# Reading the interface of a minibinder against a RelE/ParE family toxin

The starting design is a helical minibinder of 90 residues, set against a type II toxin-antitoxin system RelE/ParE family toxin from Methanosarcina. Its third and fourth helices and the loop between them lie along a helical stretch of the target rich in lysine and arginine, reaching onto the neighbouring strands. Its first helix adds a small contact.

Target sequence: MTYRVAVHSSVRKNLKKLYKLDRPAYDYVKARLRLLAYKPEMGYPLEAEFGGKWRIHIGPFVLIYTFDKVNSTLTLLVFEHYTRAYDMDTAYA

Starting binder sequence: SEAEARASYERALARYRRAYRRALRRARTPEQRRRVEEVERRAASYTDFQEKFEMNRLWLSEMEEILGIDLFADDDDGEFRRDFFDDMNQ

Backbone model:
Amino acid sequence: MTYRVAVHSSVRKNLKKLYKLDRPAYDYVKARLRLLAYKPEMGYPLEAEFGGKWRIHIGPFVLIYTFDKVNSTLTLLVFEHYTRAYDMDTAYA
Amino acid sequence: SEAEARASYERALARYRRAYRRALRRARTPEQRRRVEEVERRAASYTDFQEKFEMNRLWLSEMEEILGIDLFADDDDGEFRRDFFDDMNQ
Repeated sequence: MTYRVAVHSSVRKNLKKLYKLDRPAYDYVKARLRLLAYKPEMGYPLEAEFGGKWRIHIGPFVLIYTFDKVNSTLTLLVFEHYTRAYDMDTAYA
Repeated sequence: SEAEARASYERALARYRRAYRRALRRARTPEQRRRVEEVERRAASYTDFQEKFEMNRLWLSEMEEILGIDLFADDDDGEFRRDFFDDMNQ
């Protein structure tokens, strides 16, 4: 079963930039997201106040996401370069 | 191939440079222009080709934050939307 992919506006913006600025990196990220939509448990679950959210690294990028087995929906919440990792934690607080 | 990879890189650099020129045109104050130019100076100090290529998106995002705009808002979204959303959710 493959999950339907939905994205927050910030993730859509960052993916569009990657598509425009670095197509090979975009193609790699897209392939990894397709695998994630097939098996969302391949990432790492976050704990405590972030319960229900997951993290995975895709090349130099960090993705924060959730998925809902009942609705078969994978939702991408944050997609950022690792050099902004502390900004991701802040954006999520 | 090496020739294809180089051509792809050159197109990406050209897109970055166009976006930077848009940022300069959209700066409404001398302070905004100076801050945008400072970001470009940091970007230009990178000599590692792969690292610079990888970081281009981040530098443009910083310029957008300075200006409070989306530098790609006027670009046609259709190719990206079809390539990602139509393809991913088929």

All structures and binding effects described here are computed, and none has been measured. Each round makes substitutions in the running best, initially the starting design, and is compared with it. Substitutions always refer to the binder.

## Helix 4 and the loop before it

Round 1. Binder D83 forms salt bridges with target R23 and K30, hydrogen bonds to Y26 and rests against Y19, while binder N89 contacts target R4 and V5. What does D83V/N89Y do?

Prediction: The modelled interaction gets much weaker, and the binder cannot be placed reliably. Losing the aspartate's polar network is a plausible cause, though the tyrosine may contribute.

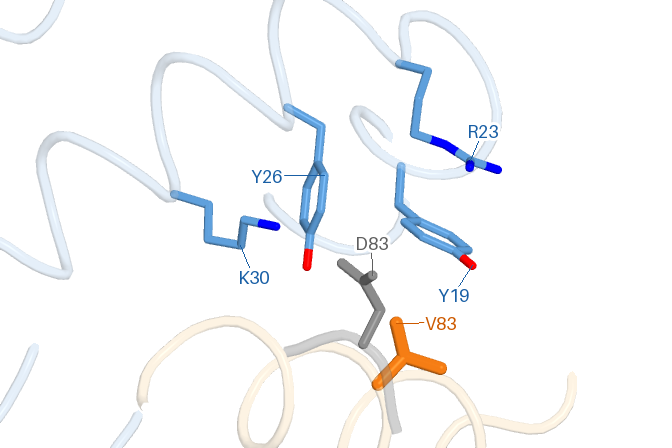
D83V beside target Y19, R23, Y26 and K30, with the old side chain in gray, the new one in orange and target residues in blue. The close-ups each come from a single predicted structure, whose polar contacts are dashed; only those that persist from model to model count as bonds in the text.

Round 2. Binder F85 lies against target V7 and R12. How does F85K fare?

Prediction: The modelled interface deteriorates. The lysine finds no lasting contact, probably because a positive side chain suits neither a valine nor an arginine neighbour.

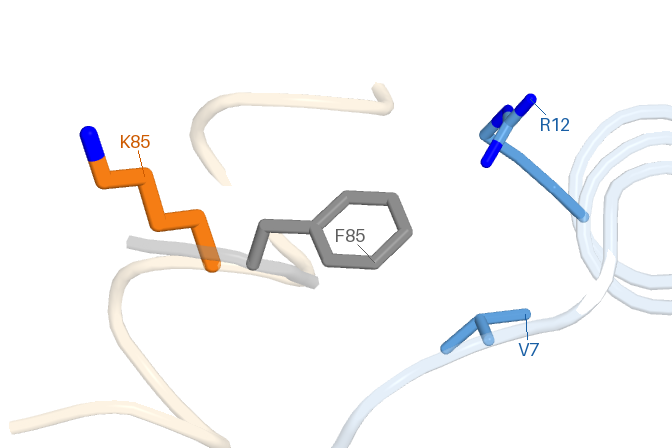
F85K with target V7 and R12.

Round 3. What if the same phenylalanine, against target V7 and R12, undergoes F85L instead?

Prediction: The modelled interaction is essentially unchanged, and F85 stays. Leucine retains only the contact with target V7, suggesting that this hydrophobic contact matters more than having a ring.

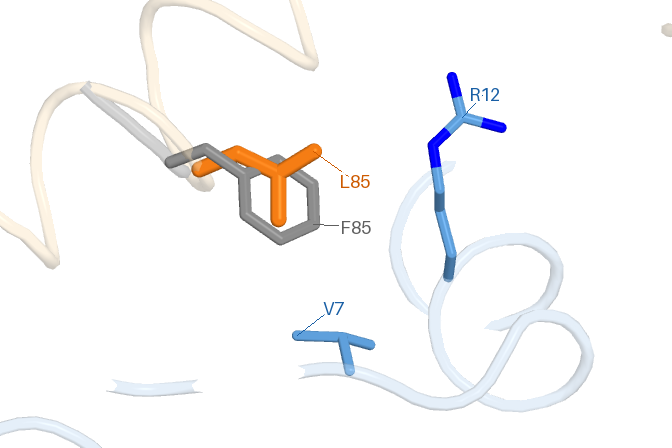
F85L with target V7 and R12.

Round 4. In the loop, binder F72 leans on target K17 and L21, and its backbone hydrogen bonds to K16. What follows from F72N?

Prediction: The modelled interaction weakens, leaving the binder's position uncertain. A small polar amide probably cannot replace the ring against leucine and the lysine's carbon chain.

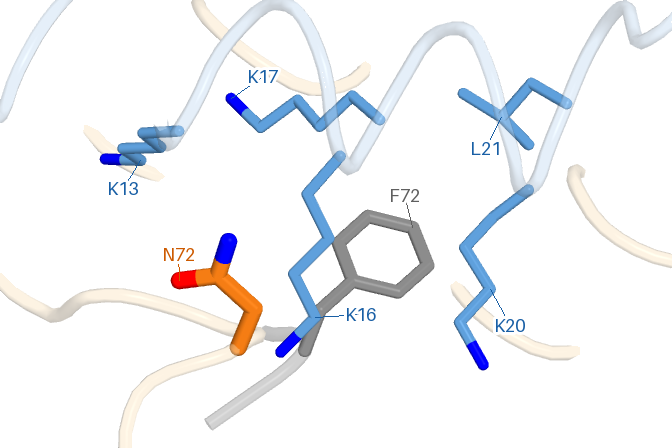
F72N, overlaid on the earlier design's pose, near target K16, K17 and L21.

Round 5. Binder D75 grazes target K16 and K20, while binder F80 nestles among target L15, K16, Y19 and Y26. What is the effect of D75W/F80D?

Prediction: The modelled interface deteriorates sharply, and no dependable arrangement emerges. Placing a charge in the largely hydrophobic site of F80 is the likelier cause, but neither substitution is tested alone.

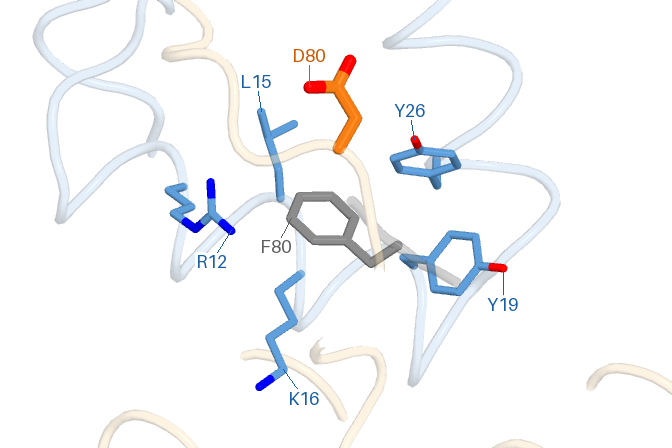
F80D, overlaid on the earlier design's pose, among target L15, K16, Y19 and Y26.

Round 6. Binder F53 touches target D22, and binder F84 sits among target V5, L15, Y26 and L33. How does F53N/F84Y compare?

Prediction: The result is a weaker modelled interaction with no trustworthy placement. The added hydroxyl may be unwelcome in nonpolar surroundings, although the asparagine could also be responsible.

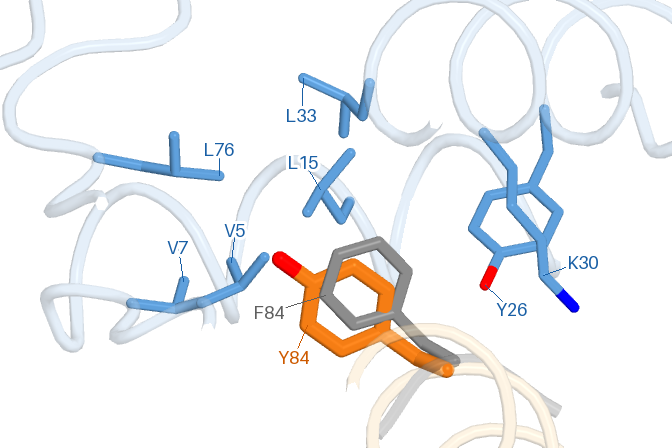
F84Y among target V5, L15, Y26 and L33.

Round 7. Binder D87 pairs with the positive charges of target K30 and R34. What happens with D87E?

Prediction: The modelled interface holds level, so D87 remains. Glutamate makes both salt bridges, presumably because these flexible partners accommodate its extra length.

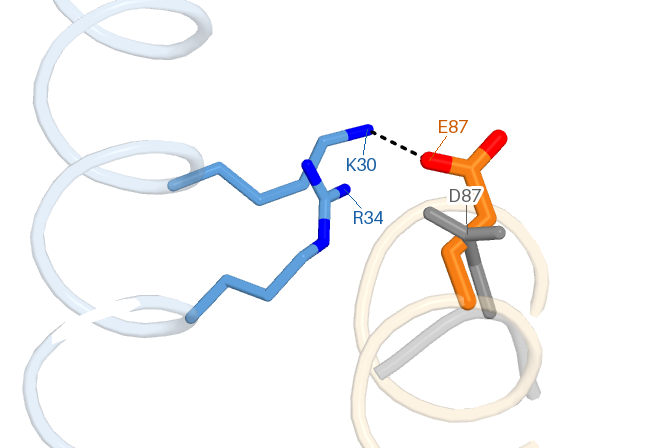
D87E with target K30 and R34.

Round 8. Binder T29 has no persistent target contact, and binder E79 rests on target Y19. What does T29D/E79A do?

Prediction: Little changes in the modelled interaction, and neither substitution is kept. Binder D29 still has no regular partner, and alanine still touches target Y19, so the glutamate's charge appears dispensable.

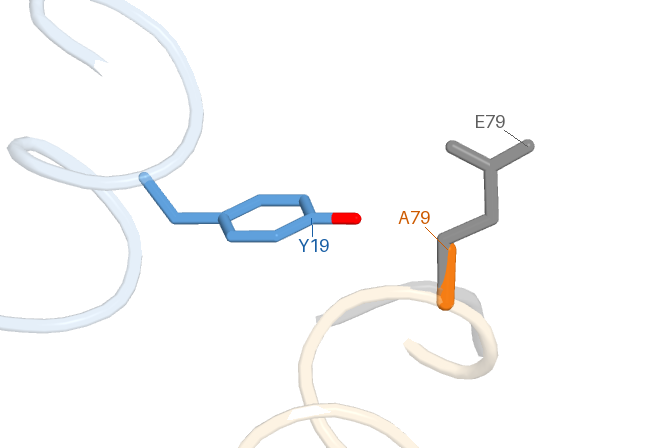
E79A next to target Y19.

## Helix 3 and helix 1

Round 9. Binder E64 forms salt bridges with target K13 and K17. What comes of E64K?

Prediction: The modelled interaction gets weaker, and the new contacts cannot be assigned with confidence. Reversing the charge probably turns attraction to the lysines into repulsion.

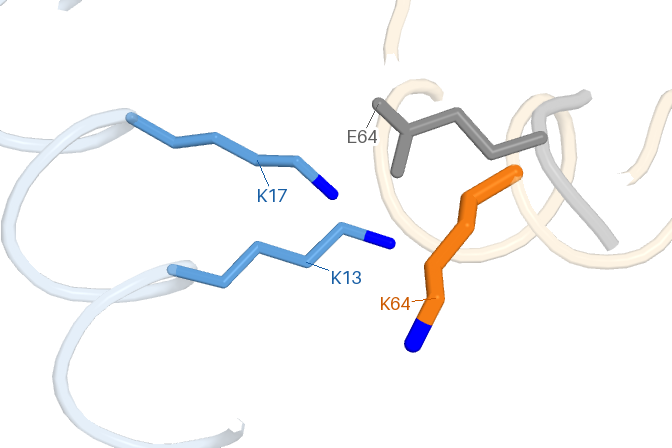
E64K, overlaid on the earlier design's pose, near target K13 and K17.

Round 10. The ring of binder F53 lies against target D22. How does F53Q fare?

Prediction: The modelled interface improves greatly, making this variant the running best. Glutamine still touches target D22, and a polar amide plausibly suits that carboxylate better than a hydrophobic ring does. The contacts alone do not explain so large a gain. The similar asparagine in round 6 came with F84Y, which may have masked a benefit.

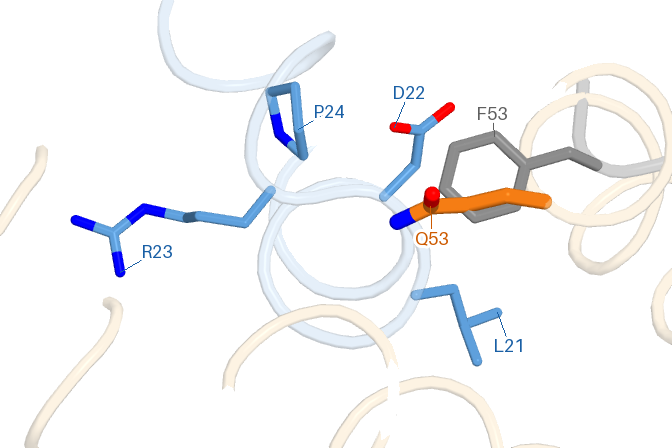
F53Q beside target L21, D22, R23 and P24.

Round 11. Binder R15 hydrogen bonds to the backbone of target K20 and lies near its positive side chain. Binder E54 only brushes target D22. What follows from R15E/E54R?

Prediction: The modelled interaction gets stronger, and both substitutions carry forward. Binder E15 forms a salt bridge with target K20, while binder R54 remains marginal. Exchanging repulsion for attraction is a likely explanation, though this pair does not isolate it.

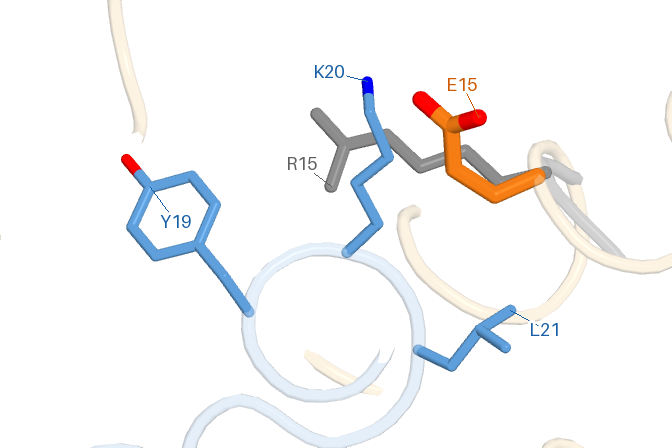
R15E beside target Y19, K20 and L21.

## Contacts across helices 1, 3 and 4

Round 12. Binder Y16 skims target L21, and binder D83 engages target Y19, R23, Y26 and K30. What is the effect of Y16N/D83A?

Prediction: A large deterioration of the modelled interface follows. Binder N16 stays peripheral. Alanine touches target Y19 and makes backbone hydrogen bonds, but the salt bridges vanish, and binder F80 and M88 lose some packing. As in round 1, the missing carboxylate is the main suspect.

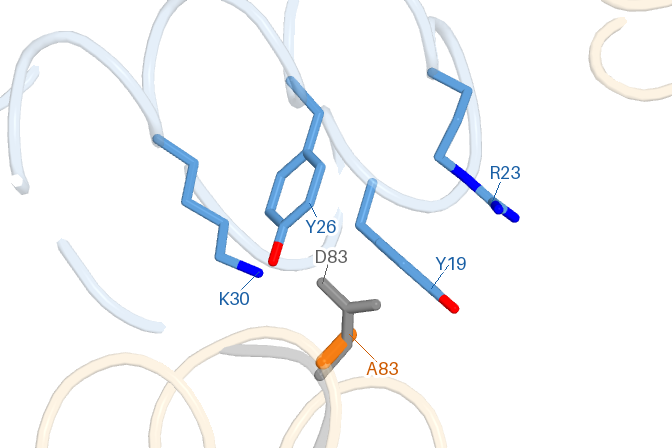
D83A with target Y19, R23, Y26 and K30.

Round 13. Binder R57 lies along target K17 and L21, while binder M88 contacts target V5, K30, L33 and R34. What does R57Y/M88L do?

Prediction: The modelled interface improves, and the pair joins the running best. Tyrosine fits against target N14, K17, L18 and F61 and hydrogen bonds to N14 and E80. Leucine keeps the contacts with target K30 and R34. The gain may come from the ring filling a partly hydrophobic site while removing a positive charge near target K17, but its share is not separated from the leucine's.

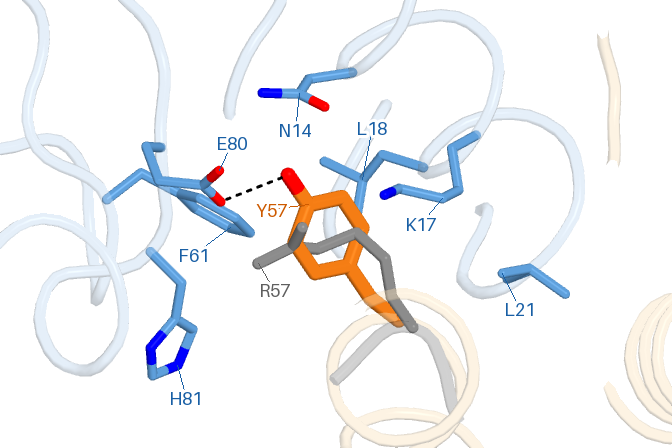
R57Y among target N14, K17, L18, F61 and E80.

Round 14. Binder Y57 now sits among target N14, K17, L18, F61 and E80, and binder E79 touches target Y19. How does Y57E/E79F compare?

Prediction: The modelled interaction becomes far weaker, with no reliable docking arrangement. Glutamate would give up the ring's packing and bring a negative charge toward target E80. Binder position 79 tolerates alanine in round 8, but that does not clear the bulkier phenylalanine.

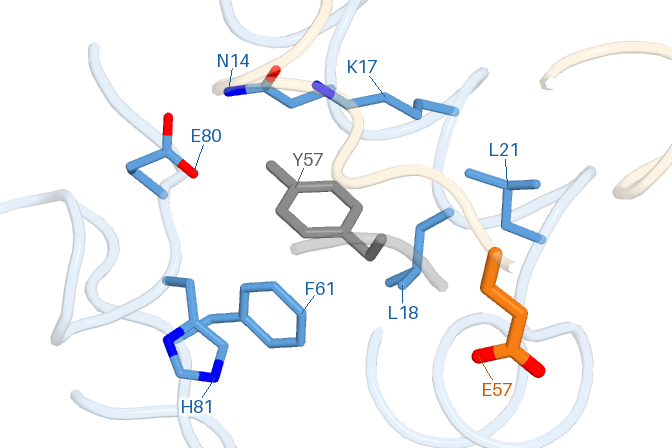
Y57E, overlaid on the earlier design's pose, among target N14, K17, L18, F61 and E80.

Round 15. Binder A12 touches target L21, while binder D83 bridges target R23 and K30 and contacts Y19 and Y26. What happens with A12L/D83F?

Prediction: The modelled interface deteriorates severely. Leucine still meets target L21, but phenylalanine keeps only Y19, and the salt bridge from binder E15 to target K20 also goes. Hydrophobic bulk seems a poor replacement for the aspartate, although every replacement of D83 so far comes with a second substitution.

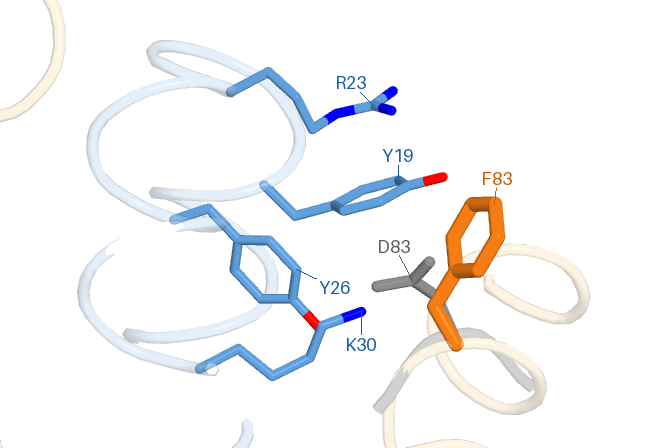
D83F with target Y19, R23, Y26 and K30.

Round 16. Binder L58 rests against target H81 and R84, and binder D87 pairs with target K30 and R34. What comes of L58D/D87L?

Prediction: The modelled interaction weakens. Binder D58 trades that packing for a hydrogen bond to target T83, and binder L87 trades salt bridges for contact with target L33 and R34. Binder Y57 and F84 lose contacts too. Either exchange could account for the decline.

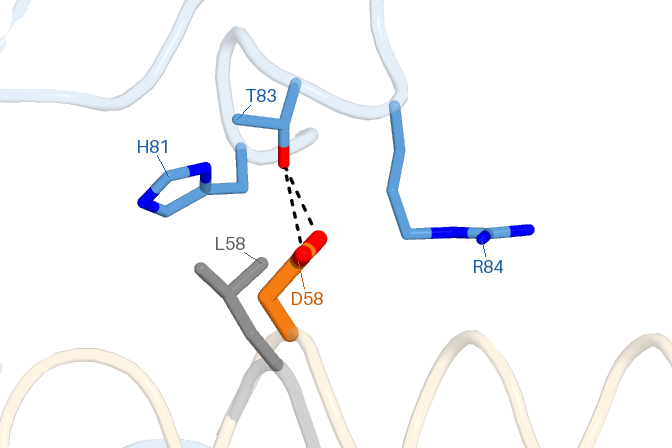
L58D near target H81, T83 and R84.

Round 17. Binder D70, in the loop, touches target K13, and binder L88 lies against target K30 and R34. How does D70E/L88F fare?

Prediction: The modelled interaction stays about as strong, and the running best is unchanged. Glutamate keeps the contact with target K13, and phenylalanine additionally reaches target V5 and L33. Wider contact does not necessarily raise predicted affinity.

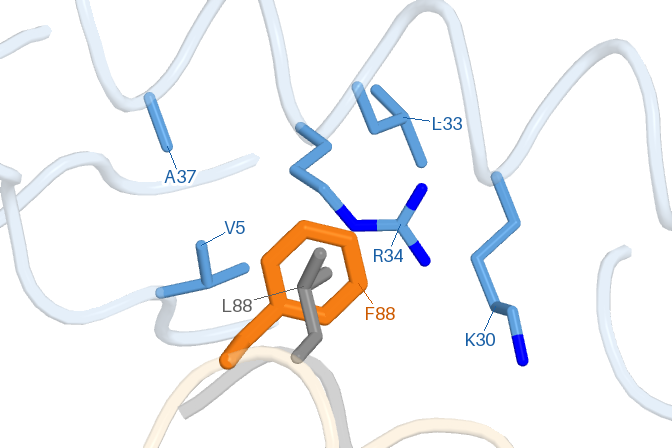
L88F among target V5, K30, L33 and R34.

Round 18. Binder A12 and L60 both touch target L21. What does A12N/L60V do?

Prediction: The modelled interface improves, and both substitutions are kept. Asparagine hydrogen bonds to the backbone of target K20 and R23 and lies against L21 and D22, while valine maintains contact with L21. Binder N56 gains a hydrogen bond to the backbone of target L21, though binder Y57 loses its bond to target N14. The new backbone bonds plausibly explain the gain, but neither substitution can be credited alone.

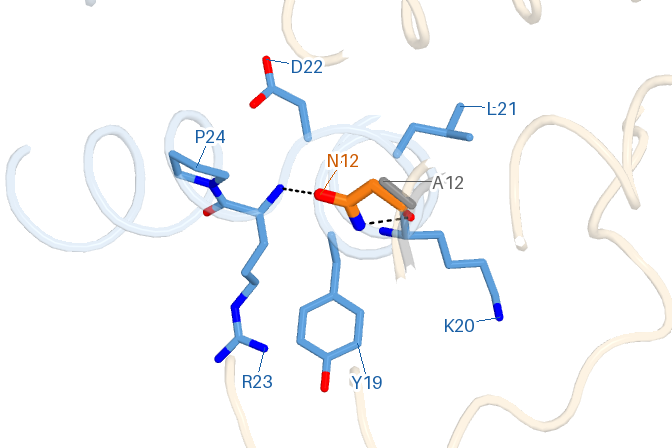
A12N beside target K20, L21, D22 and R23.

## The whole interface

The best design overall comes from round 18 and carries A12N/R15E/F53Q/E54R/R57Y/L60V/M88L. Its modelled interaction is much stronger than that of the starting design, and its interface is predicted with confidence.

Final binder sequence: SEAEARASYERNLAEYRRAYRRALRRARTPEQRRRVEEVERRAASYTDFQEKQRMNYLWVSEMEEILGIDLFADDDDGEFRRDFFDDLNQ

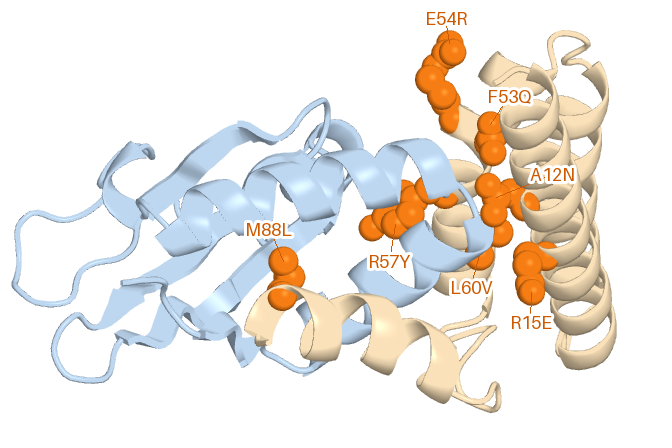
The whole final complex, with the target in pale blue, the binder in pale orange and side chains that differ from the start as orange spheres.

The predictions favor acidic side chains facing this target's lysines and arginines. Binder D83 appears central, tying together target R23, Y26 and K30. It is supported by binder E64 at target K17, binder E15 at target K20, and either aspartate or glutamate at binder position 87 for target K30 and R34.

They also favor hydrophobic packing between those charges, from binder F72, F80, F84 and probably L58. Phenylalanine or leucine serves at binder positions 85 and 88, and tyrosine at 57 combines packing with a hydrogen bond to target E80. Around target K20 to P24, polar amides fare well: glutamine at binder position 53, the only gain traced to a single substitution, and asparagine at 12, alongside valine at 60.

The predictions argue against lysine at binder positions 64 and 85 and a small polar residue at 72. With the caution that paired substitutions require, they also disfavor removing the carboxylate at 83 or 87, adding a hydroxyl at 84, and placing an acid at 57, 58 or 80. Even on this positively charged surface, negative charge is favored where it meets a positive partner without displacing hydrophobic packing.